Scientist: The target is a protein annotated as an ABC transporter ATPase from the Bacteroidota/Chlorobiota group, possibly just one domain of it. The binder is an 84-residue minibinder.

Target: MTLFTELPDEARLWIFAADRPLSDAESQTLLETLAPFLNEWTAHGLPVRGQAAVLHHRFLLLAGYVPGGEISGCSIDAATRAVNAAARKLGISWVSPLVIFYRDAEGTVQHATRGQFRRLIAEGKVTAETPVFDLSLTTVGALRSGAFEKPAGRSWHARVFALAPQT

Starting binder: QRSWTLPGARVRLRTDPARGIYVLEVTPFDPAEKLERARRSDPAERRRSRRGVSLEEYFQRNNGAAVEYMERELREERRERHHQ

This is the structural model for those sequences.
């Protein structure tokens, strides 16, 4: 299944992470609730070409592109309000982007505070090979390049948590 | 896969539950007409103040900024340890 196929690589991307797995019904209802907003989304008086996706039962991805124009601060605020209103309606909470998302040894998507993540590293439960999710991606092109999920040693997590071996 | 309409647009929802992937696409029936309507309504752009915005809300809008924030905190921790 391909994501955002009608959007160019420079399309802007926002990622919201749920504090729990979303069911099939919750994922579909979340996206359906956002559809009217996506249909009406504008920036500087221009339509924003908006699409949305849920990945891994956990992450809401919002993409937006303005042909011949730019995303505005007001249009970002409107999108954030719409996403937060949809989550409240469904009893979904978004986790701070400062929280770390990774796969545990069973391959299950988990999240941890930075302190908890440091403890997991010290205990050997997280290593440079542990898959992590990069919620800081800002473009559809970065998503298409496969940068969303990768080993911690090849992610910004290596710098922040000193995971990559020193030479 | 499901499809339905909204005013002036088709909506498609594609699903792959086994992989936890769900995709919503909104496609205008007439993109040129949608552009012209948006230009006629030309709503006033309002710049929102950052006062009263939580750090979480700020980083939701500026998802790239979270990494820079965490790296800055690391540099500050190193300086404090060096001075001790």

Where is the site?

Colleague: It spans the target's Gln28 to Asn39 helix, an exposed strand edge from Ala52 to Val54, and a surface around Leu98, Arg114 and Trp156. The binder's three strands cover the first two, and its three helices reach around the rest. All structures and effects here come from computation, with none measured experimentally.

Scientist: What do the binder mutations E25T, K34R, R61Q and L74E do together?

Colleague: The predicted effect is positive, and this mutant becomes the working design. In helix 3, Leu74 only grazes the target, whereas Glu74 forms a salt bridge with its Arg118. Arg34 in helix 1 adds a hydrogen bond to the target's Trp41 backbone. Gln61 in helix 2 trades a salt bridge with target Asp77 for hydrogen bonds to Asp77 and Thr80, while Thr25 still rests on target Gln51. No single mutation can take the credit.

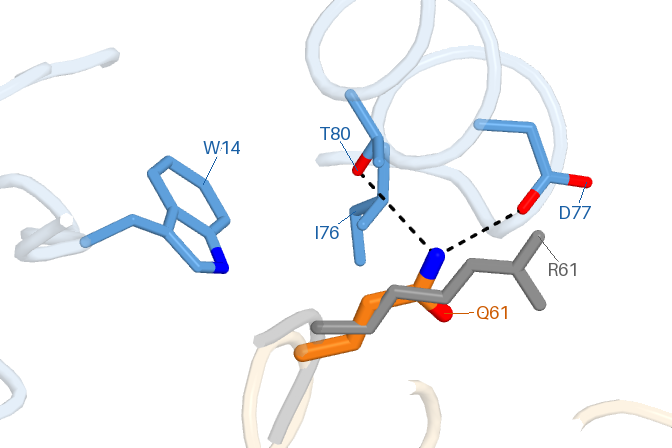
R61Q near target Ile76, Asp77 and Thr80, with the old side chain gray, the new one orange and target residues blue. Throughout, dashed lines are the polar contacts of just the one model drawn; the text counts only contacts that most of the models share.

Scientist: How about R19T, R34K, R39K and N63Q?

Colleague: The predicted effect is neutral. Lys34 gives up the bond to target Trp41, while Gln63, at the start of helix 3, swaps a backbone partner, target Leu135, for Leu13. Binder positions 19 and 39 have little contact to lose.

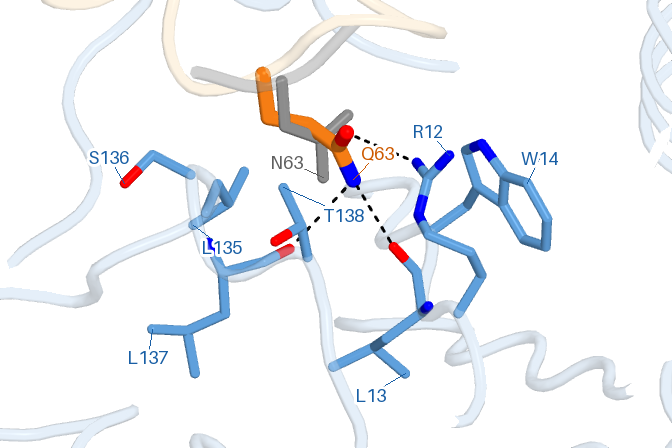
N63Q beside target Leu13 and Leu135 to Thr138.

Scientist: And A9I with V26A, in the strands?

Colleague: The pair is computed to make no real difference. Ala26 loses valine's packing against target Ala35, Leu38 and Asn39, but Ile9 now reaches Asn39. One may offset the other.

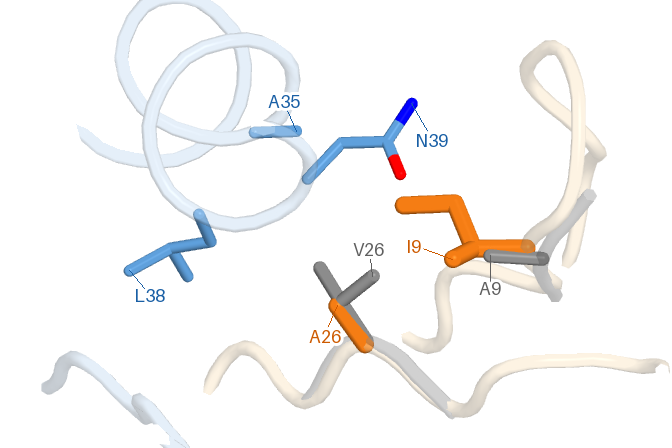
V26A and A9I near target Ala35, Leu38 and Asn39.

Scientist: What comes of R19E, I21V, A38S and Q60D?

Colleague: Their predicted effect is negligible. Val21 keeps its hydrophobic contact with target Met1 and Leu55, Ser38 stays against Leu46 and Pro47, and Glu19 remains peripheral. The shorter Asp60 loses a hydrogen bond to the target's Ile15 backbone but still touches Phe16 and Pro97.

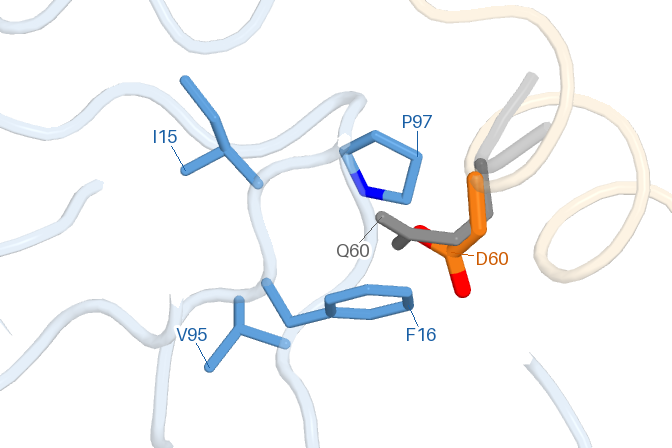
Q60D with target Ile15, Phe16 and Pro97.

Scientist: What about E45Q and N63P?

Colleague: This pair is computed to be favorable, and both join the working design. In a binder loop, Glu45 bonds to target Ser72, whereas Gln45, whose amide can donate hydrogen bonds, engages Thr42 and the Glu40 backbone. Pro63 gives up asparagine's bonds to the target backbone and sits against Ser136 and Thr138. Proline often suits the start of a helix, which may help here, though the two mutations aren't separated.

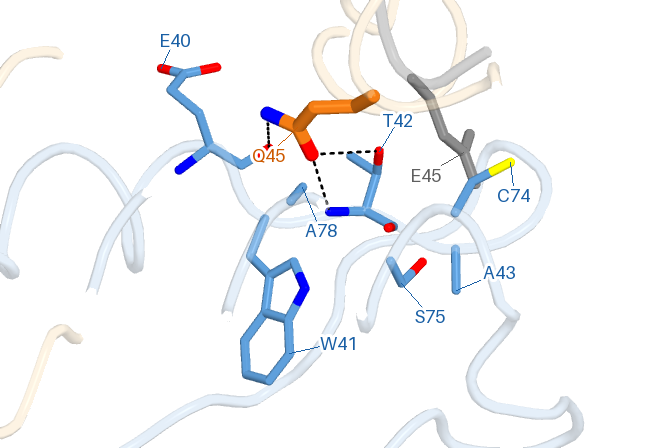
E45Q near target Glu40, Trp41 and Thr42.

Scientist: From there, what do Q45K and V67I do?

Colleague: The predicted effect is neutral, although Lys45 keeps none of glutamine's hydrogen bonds. In helix 3, Ile67 preserves valine's hydrophobic contact with target Trp156 and also reaches Ser136. Either that compensates, or those bonds matter little.

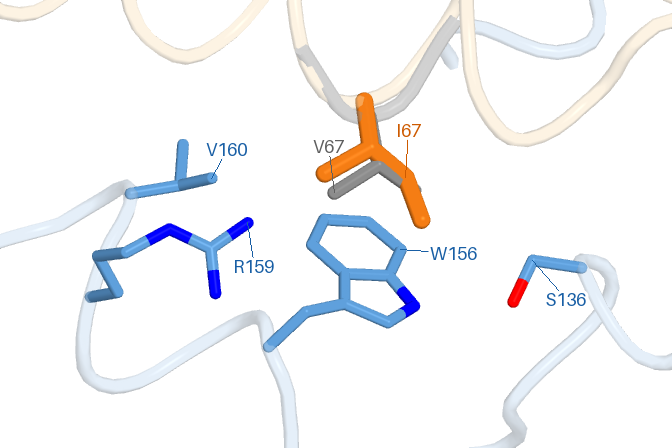
V67I beside target Ser136 and Trp156.

Scientist: And A9V with I21T?

Colleague: They are computed to leave things about level. Val9 gains contact with target Asn39, while the smaller, more polar Thr21 in strand 3 keeps Leu55 but loses Met1.

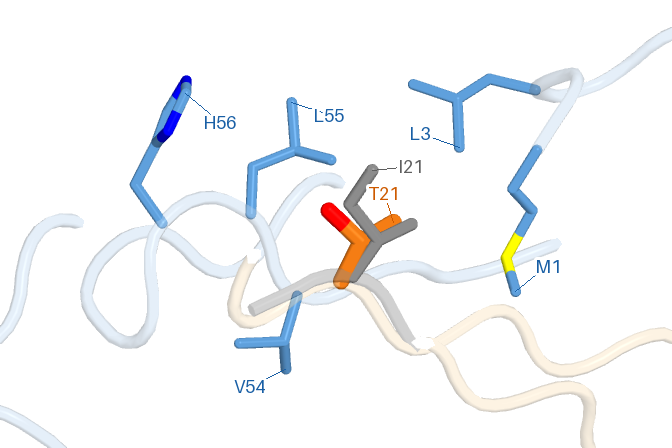
I21T near target Met1 and Leu55.

Scientist: How does the mutant with Q45T and V67R fare?

Colleague: Its predicted effect is negative. Thr45 loses the loop's hydrogen bonds, but so does lysine without a net cost, so suspicion falls on Arg67. It touches target Ser136 and Trp156 as isoleucine does, yet brings a positive charge near the target's Arg159.

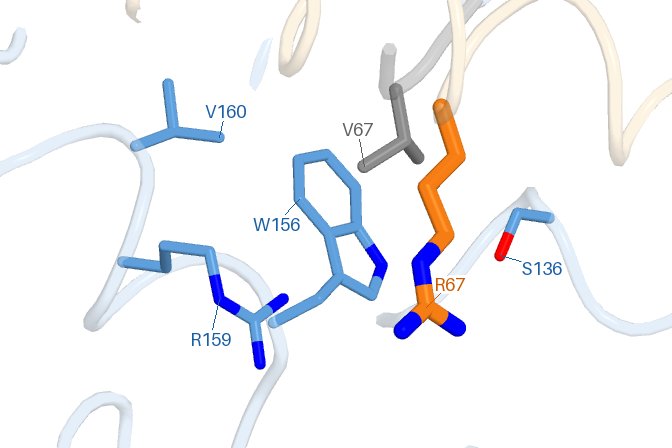
V67R with target Ser136, Trp156 and Arg159.

Scientist: What about L13H, Q45F, R48S and V67H?

Colleague: That set is computed to be unfavorable. His13 in strand 2 adds a hydrogen bond to target Glu32, and His67 adds one to Trp156, but both put polar rings where hydrophobic side chains fit. In the loop, Phe45 loses glutamine's bonds and Ser48 loses arginine's contact with target Gly73 and Cys74. Any of these could contribute.

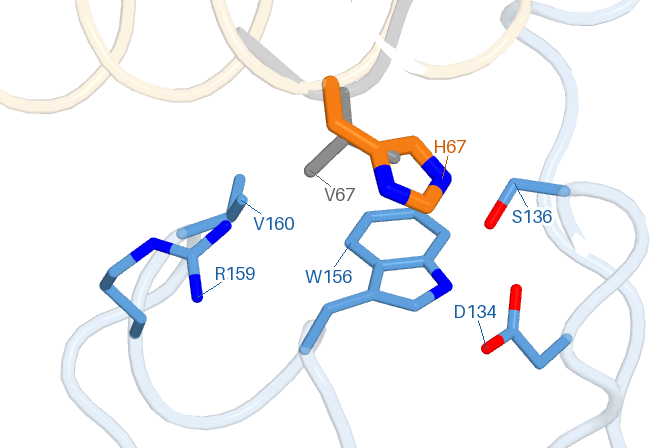
V67H near target Ser136 and Trp156.

Scientist: And R2M, L6K, M70R and R78P?

Colleague: The predicted effect is strongly negative, and the binder shifts on the target. All four positions lose their contacts. In strand 1, Arg2's salt bridge with target Glu32 goes, as does Leu6's packing on Ala35, Pro36 and Asn39. In helix 3, Met70 no longer covers target Leu98 and Trp156, and Arg78's bond to the Val160 backbone disappears. Charges replacing hydrophobic residues, and a proline within a helix, are plausible causes.

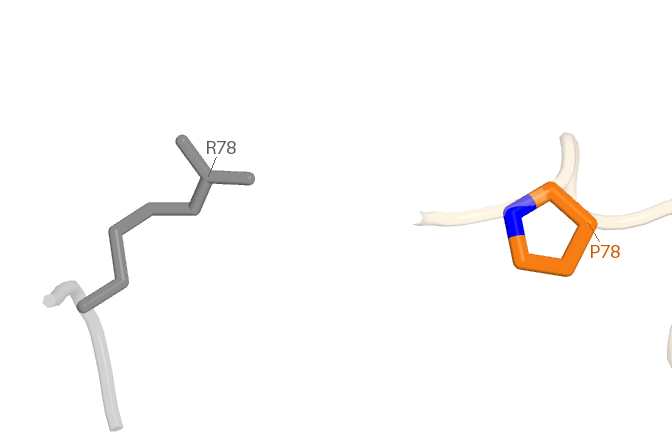
R78P, with the old binder laid onto the new pose and no target residue close enough to draw.

Scientist: What happens with G20I, L35Y, R37K and M70Y?

Colleague: They are computed to be highly unfavorable. Ile20, in strand 3, loses glycine's backbone pairing with target His57, perhaps because glycine allows a shape that isoleucine resists. In helix 1, Tyr35 moves from target Pro47 to Leu46, and Lys37 loses arginine's bonds to Asn39 and Glu40. Tyr70 actually broadens its contact, reaching target Ile100 and Phe161, so more contact is no guarantee.

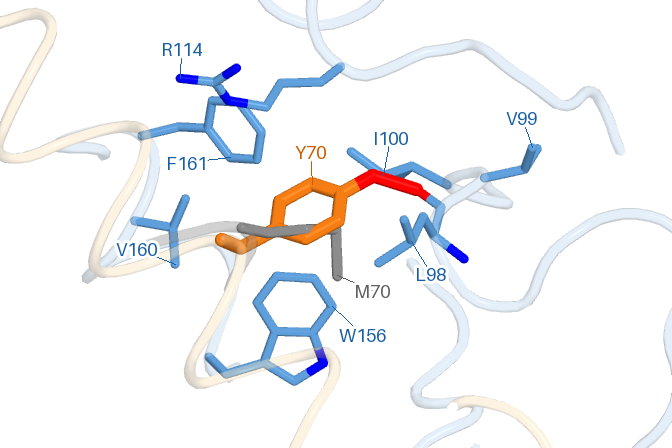
M70Y among target Leu98, Ile100, Arg114, Trp156 and Phe161.

Scientist: How about R2H and P63R?

Colleague: Here the predicted effect is neutral. His2 loses arginine's bonds to target Gln28 and Glu32, while the long Arg63 reaches the Ile15 backbone, Pro97 and Leu135. The gain may balance the loss.

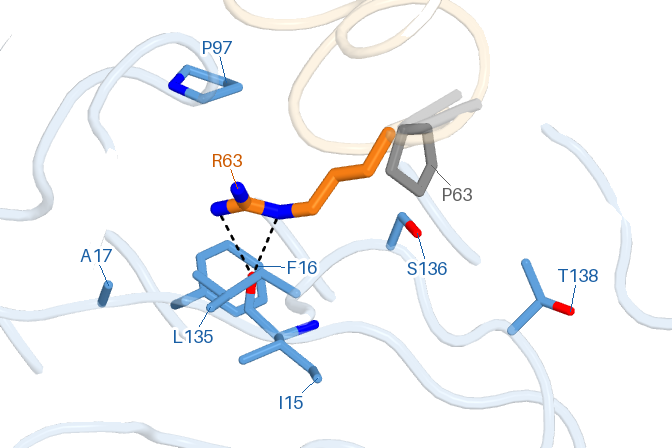
P63R near target Ile15, Pro97, Leu135 and Ser136.

Scientist: And T25E, R34K, L35A and P63Q?

Colleague: This mutant is computed to be unfavorable. Lys34 again loses target Trp41 and Glu40, and Gln63 trades Thr138 for Trp14. Glu25 and Ala35 keep their partners, target Gln51 and Pro47, though alanine offers less surface. R34K also appears in a neutral mutant, and the contacts single out no cause.

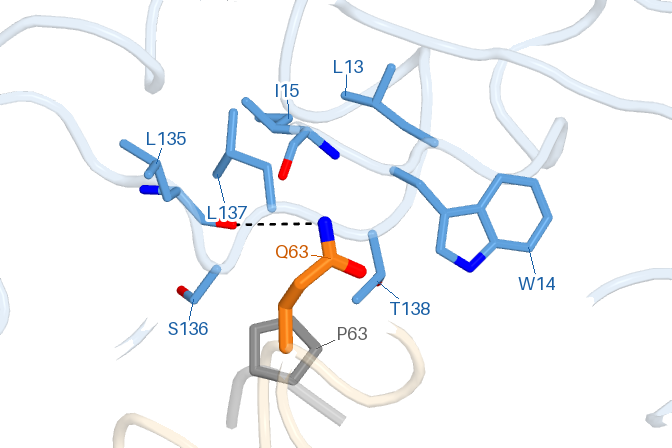
P63Q beside target Trp14, Ser136 and Thr138.

Scientist: What do V26L, A44G, E71Q and E77D do?

Colleague: Their predicted effect is negligible. Leu26 keeps target Leu38 and Asn39 but loses Ala35, and loop position 44 has little contact to give up. In helix 3, Gln71 turns the salt bridge with target Arg159 into a hydrogen bond, while Asp77 pairs with Arg114 as well as Arg118.

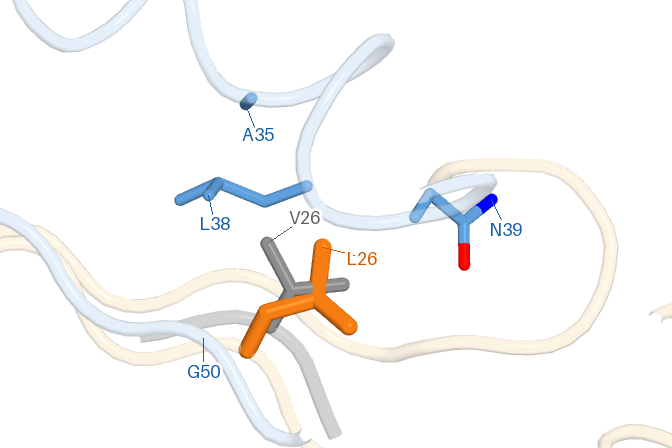
V26L near target Ala35, Leu38 and Asn39.

Scientist: What about Y69Q, M70Y, E71D and E74D, all in helix 3?

Colleague: They are computed to be neutral overall. Gln69 stays on target Leu98, and Tyr70 adds hydrogen bonds to the Pro97 and Leu98 backbone. The shorter acids reach less: Asp71 loses target Arg159, and Asp74 loses Arg114 but keeps Arg118. Since tyrosine is tolerated here, the earlier large drop with M70Y probably involves its companion mutations.

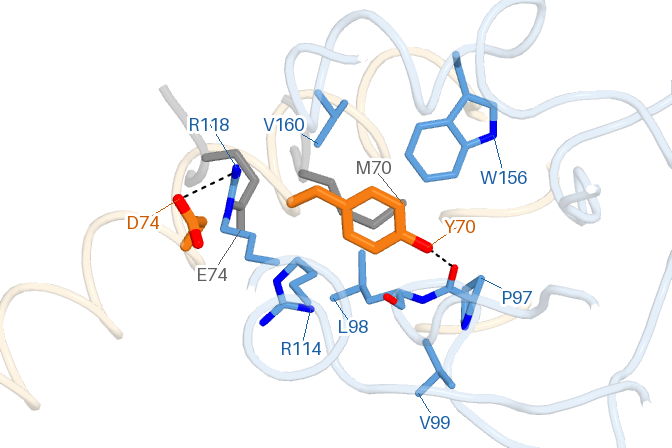
M70Y and E74D with target Pro97, Leu98, Arg114 and Arg118.

Scientist: And E71D with E74H?

Colleague: The predicted effect is negative. Asp71 keeps its salt bridge with target Arg159 this time, but His74 loses those with Arg114 and Arg118, contacting Val160 instead. Because E71D is tolerated alongside Asp74, the missing negative charge at binder position 74 is the likelier cause.

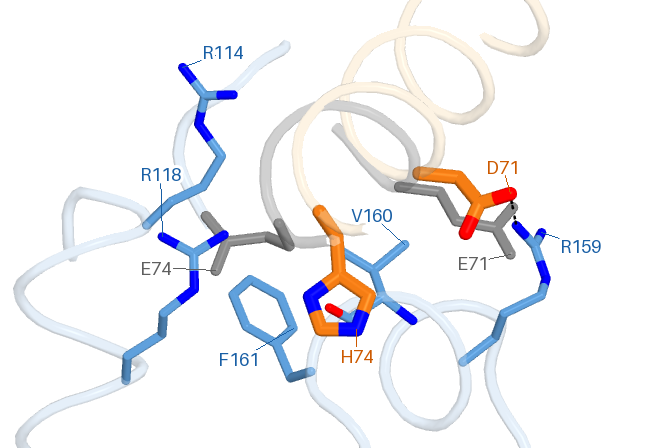
E74H and E71D near target Arg114, Arg118, Arg159 and Val160.

Scientist: How do L6F, L24W, P63A and E73R fare?

Colleague: They are computed to be very unfavorable. No reliable placement of the binder emerges, so the new contacts are unknown. Leu6 and Leu24 normally nestle against the target helix around Ala35, where large aromatic rings might not fit. Ala63 replaces the proline on target Ser136, and Arg73 could repel target Arg114.

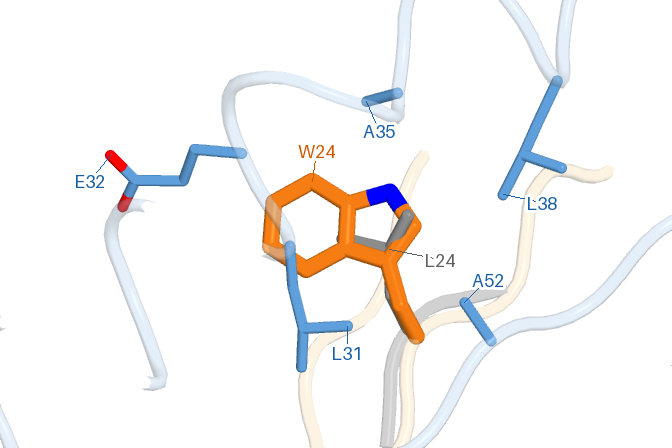
L24W with target Leu31, Ala35 and Ala52.

Scientist: What about R37M and E57R?

Colleague: The predicted effect is neutral. In helix 2, Arg57 turns a like-charge encounter with target Asp77 into a salt bridge. Meanwhile Met37 loses arginine's salt bridge with target Glu40 and its bond to the Asn39 backbone, so the changes may cancel.

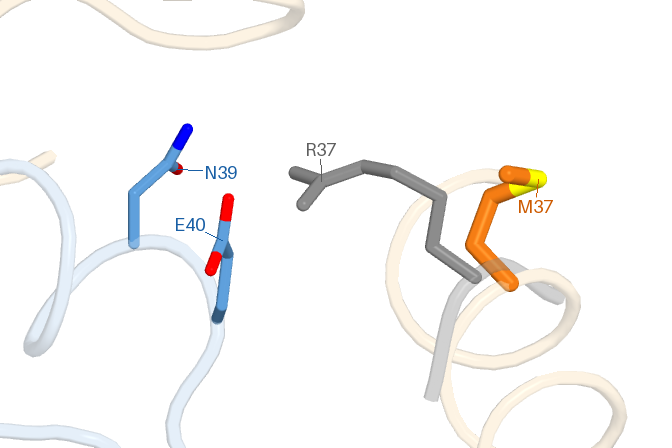
R37M near target Asn39 and Glu40.

Scientist: Which design comes out best overall?

Colleague: The working design carrying E25T, K34R, E45Q, R61Q, N63P and L74E, which is computed to be far more favorable than the start, with a confidently predicted interface.

Final binder: QRSWTLPGARVRLRTDPARGIYVLTVTPFDPAERLERARRSDPAQRRRSRRGVSLEEYFQQNPGAAVEYMEREEREERRERHHQ

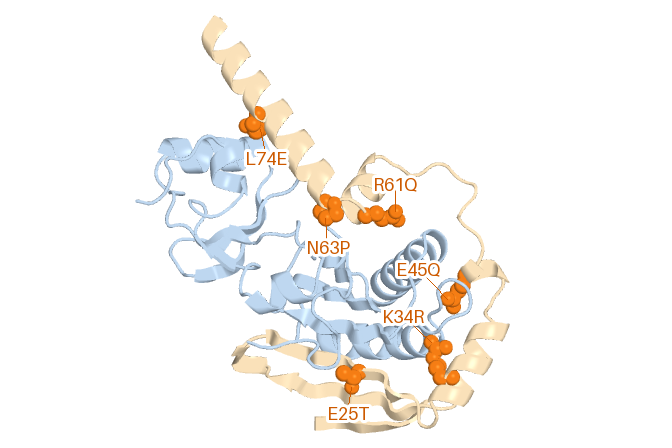
The final complex, with the target pale blue, the binder pale orange and side chains that differ from the start as orange spheres.

Scientist: So what does this target want from a binder?

Colleague: The predictions favor a strand paired with the target's Ala52 to His57 edge, keeping binder Gly20, with Leu6, Leu13 and Leu24 against the neighboring target helix. In helix 1, they favor keeping Leu35 on target Pro47. Helix 3 should offer valine or isoleucine at 67 for target Trp156, methionine or possibly tyrosine at 70 for Leu98, and an acid at 74 for Arg114 and Arg118. Arg34, Gln45, Gln61 and Pro63 belong to the favorable mutants, though none is shown to be essential.

Mutants predicted to be worse suggest avoiding arginine or histidine at binder position 67, loss of the acid at 74, positive charge at 6 or 70, bulk at 6, 20 or 24, and proline inside helix 3. Those mutations all come in groups, so each warning is an inference.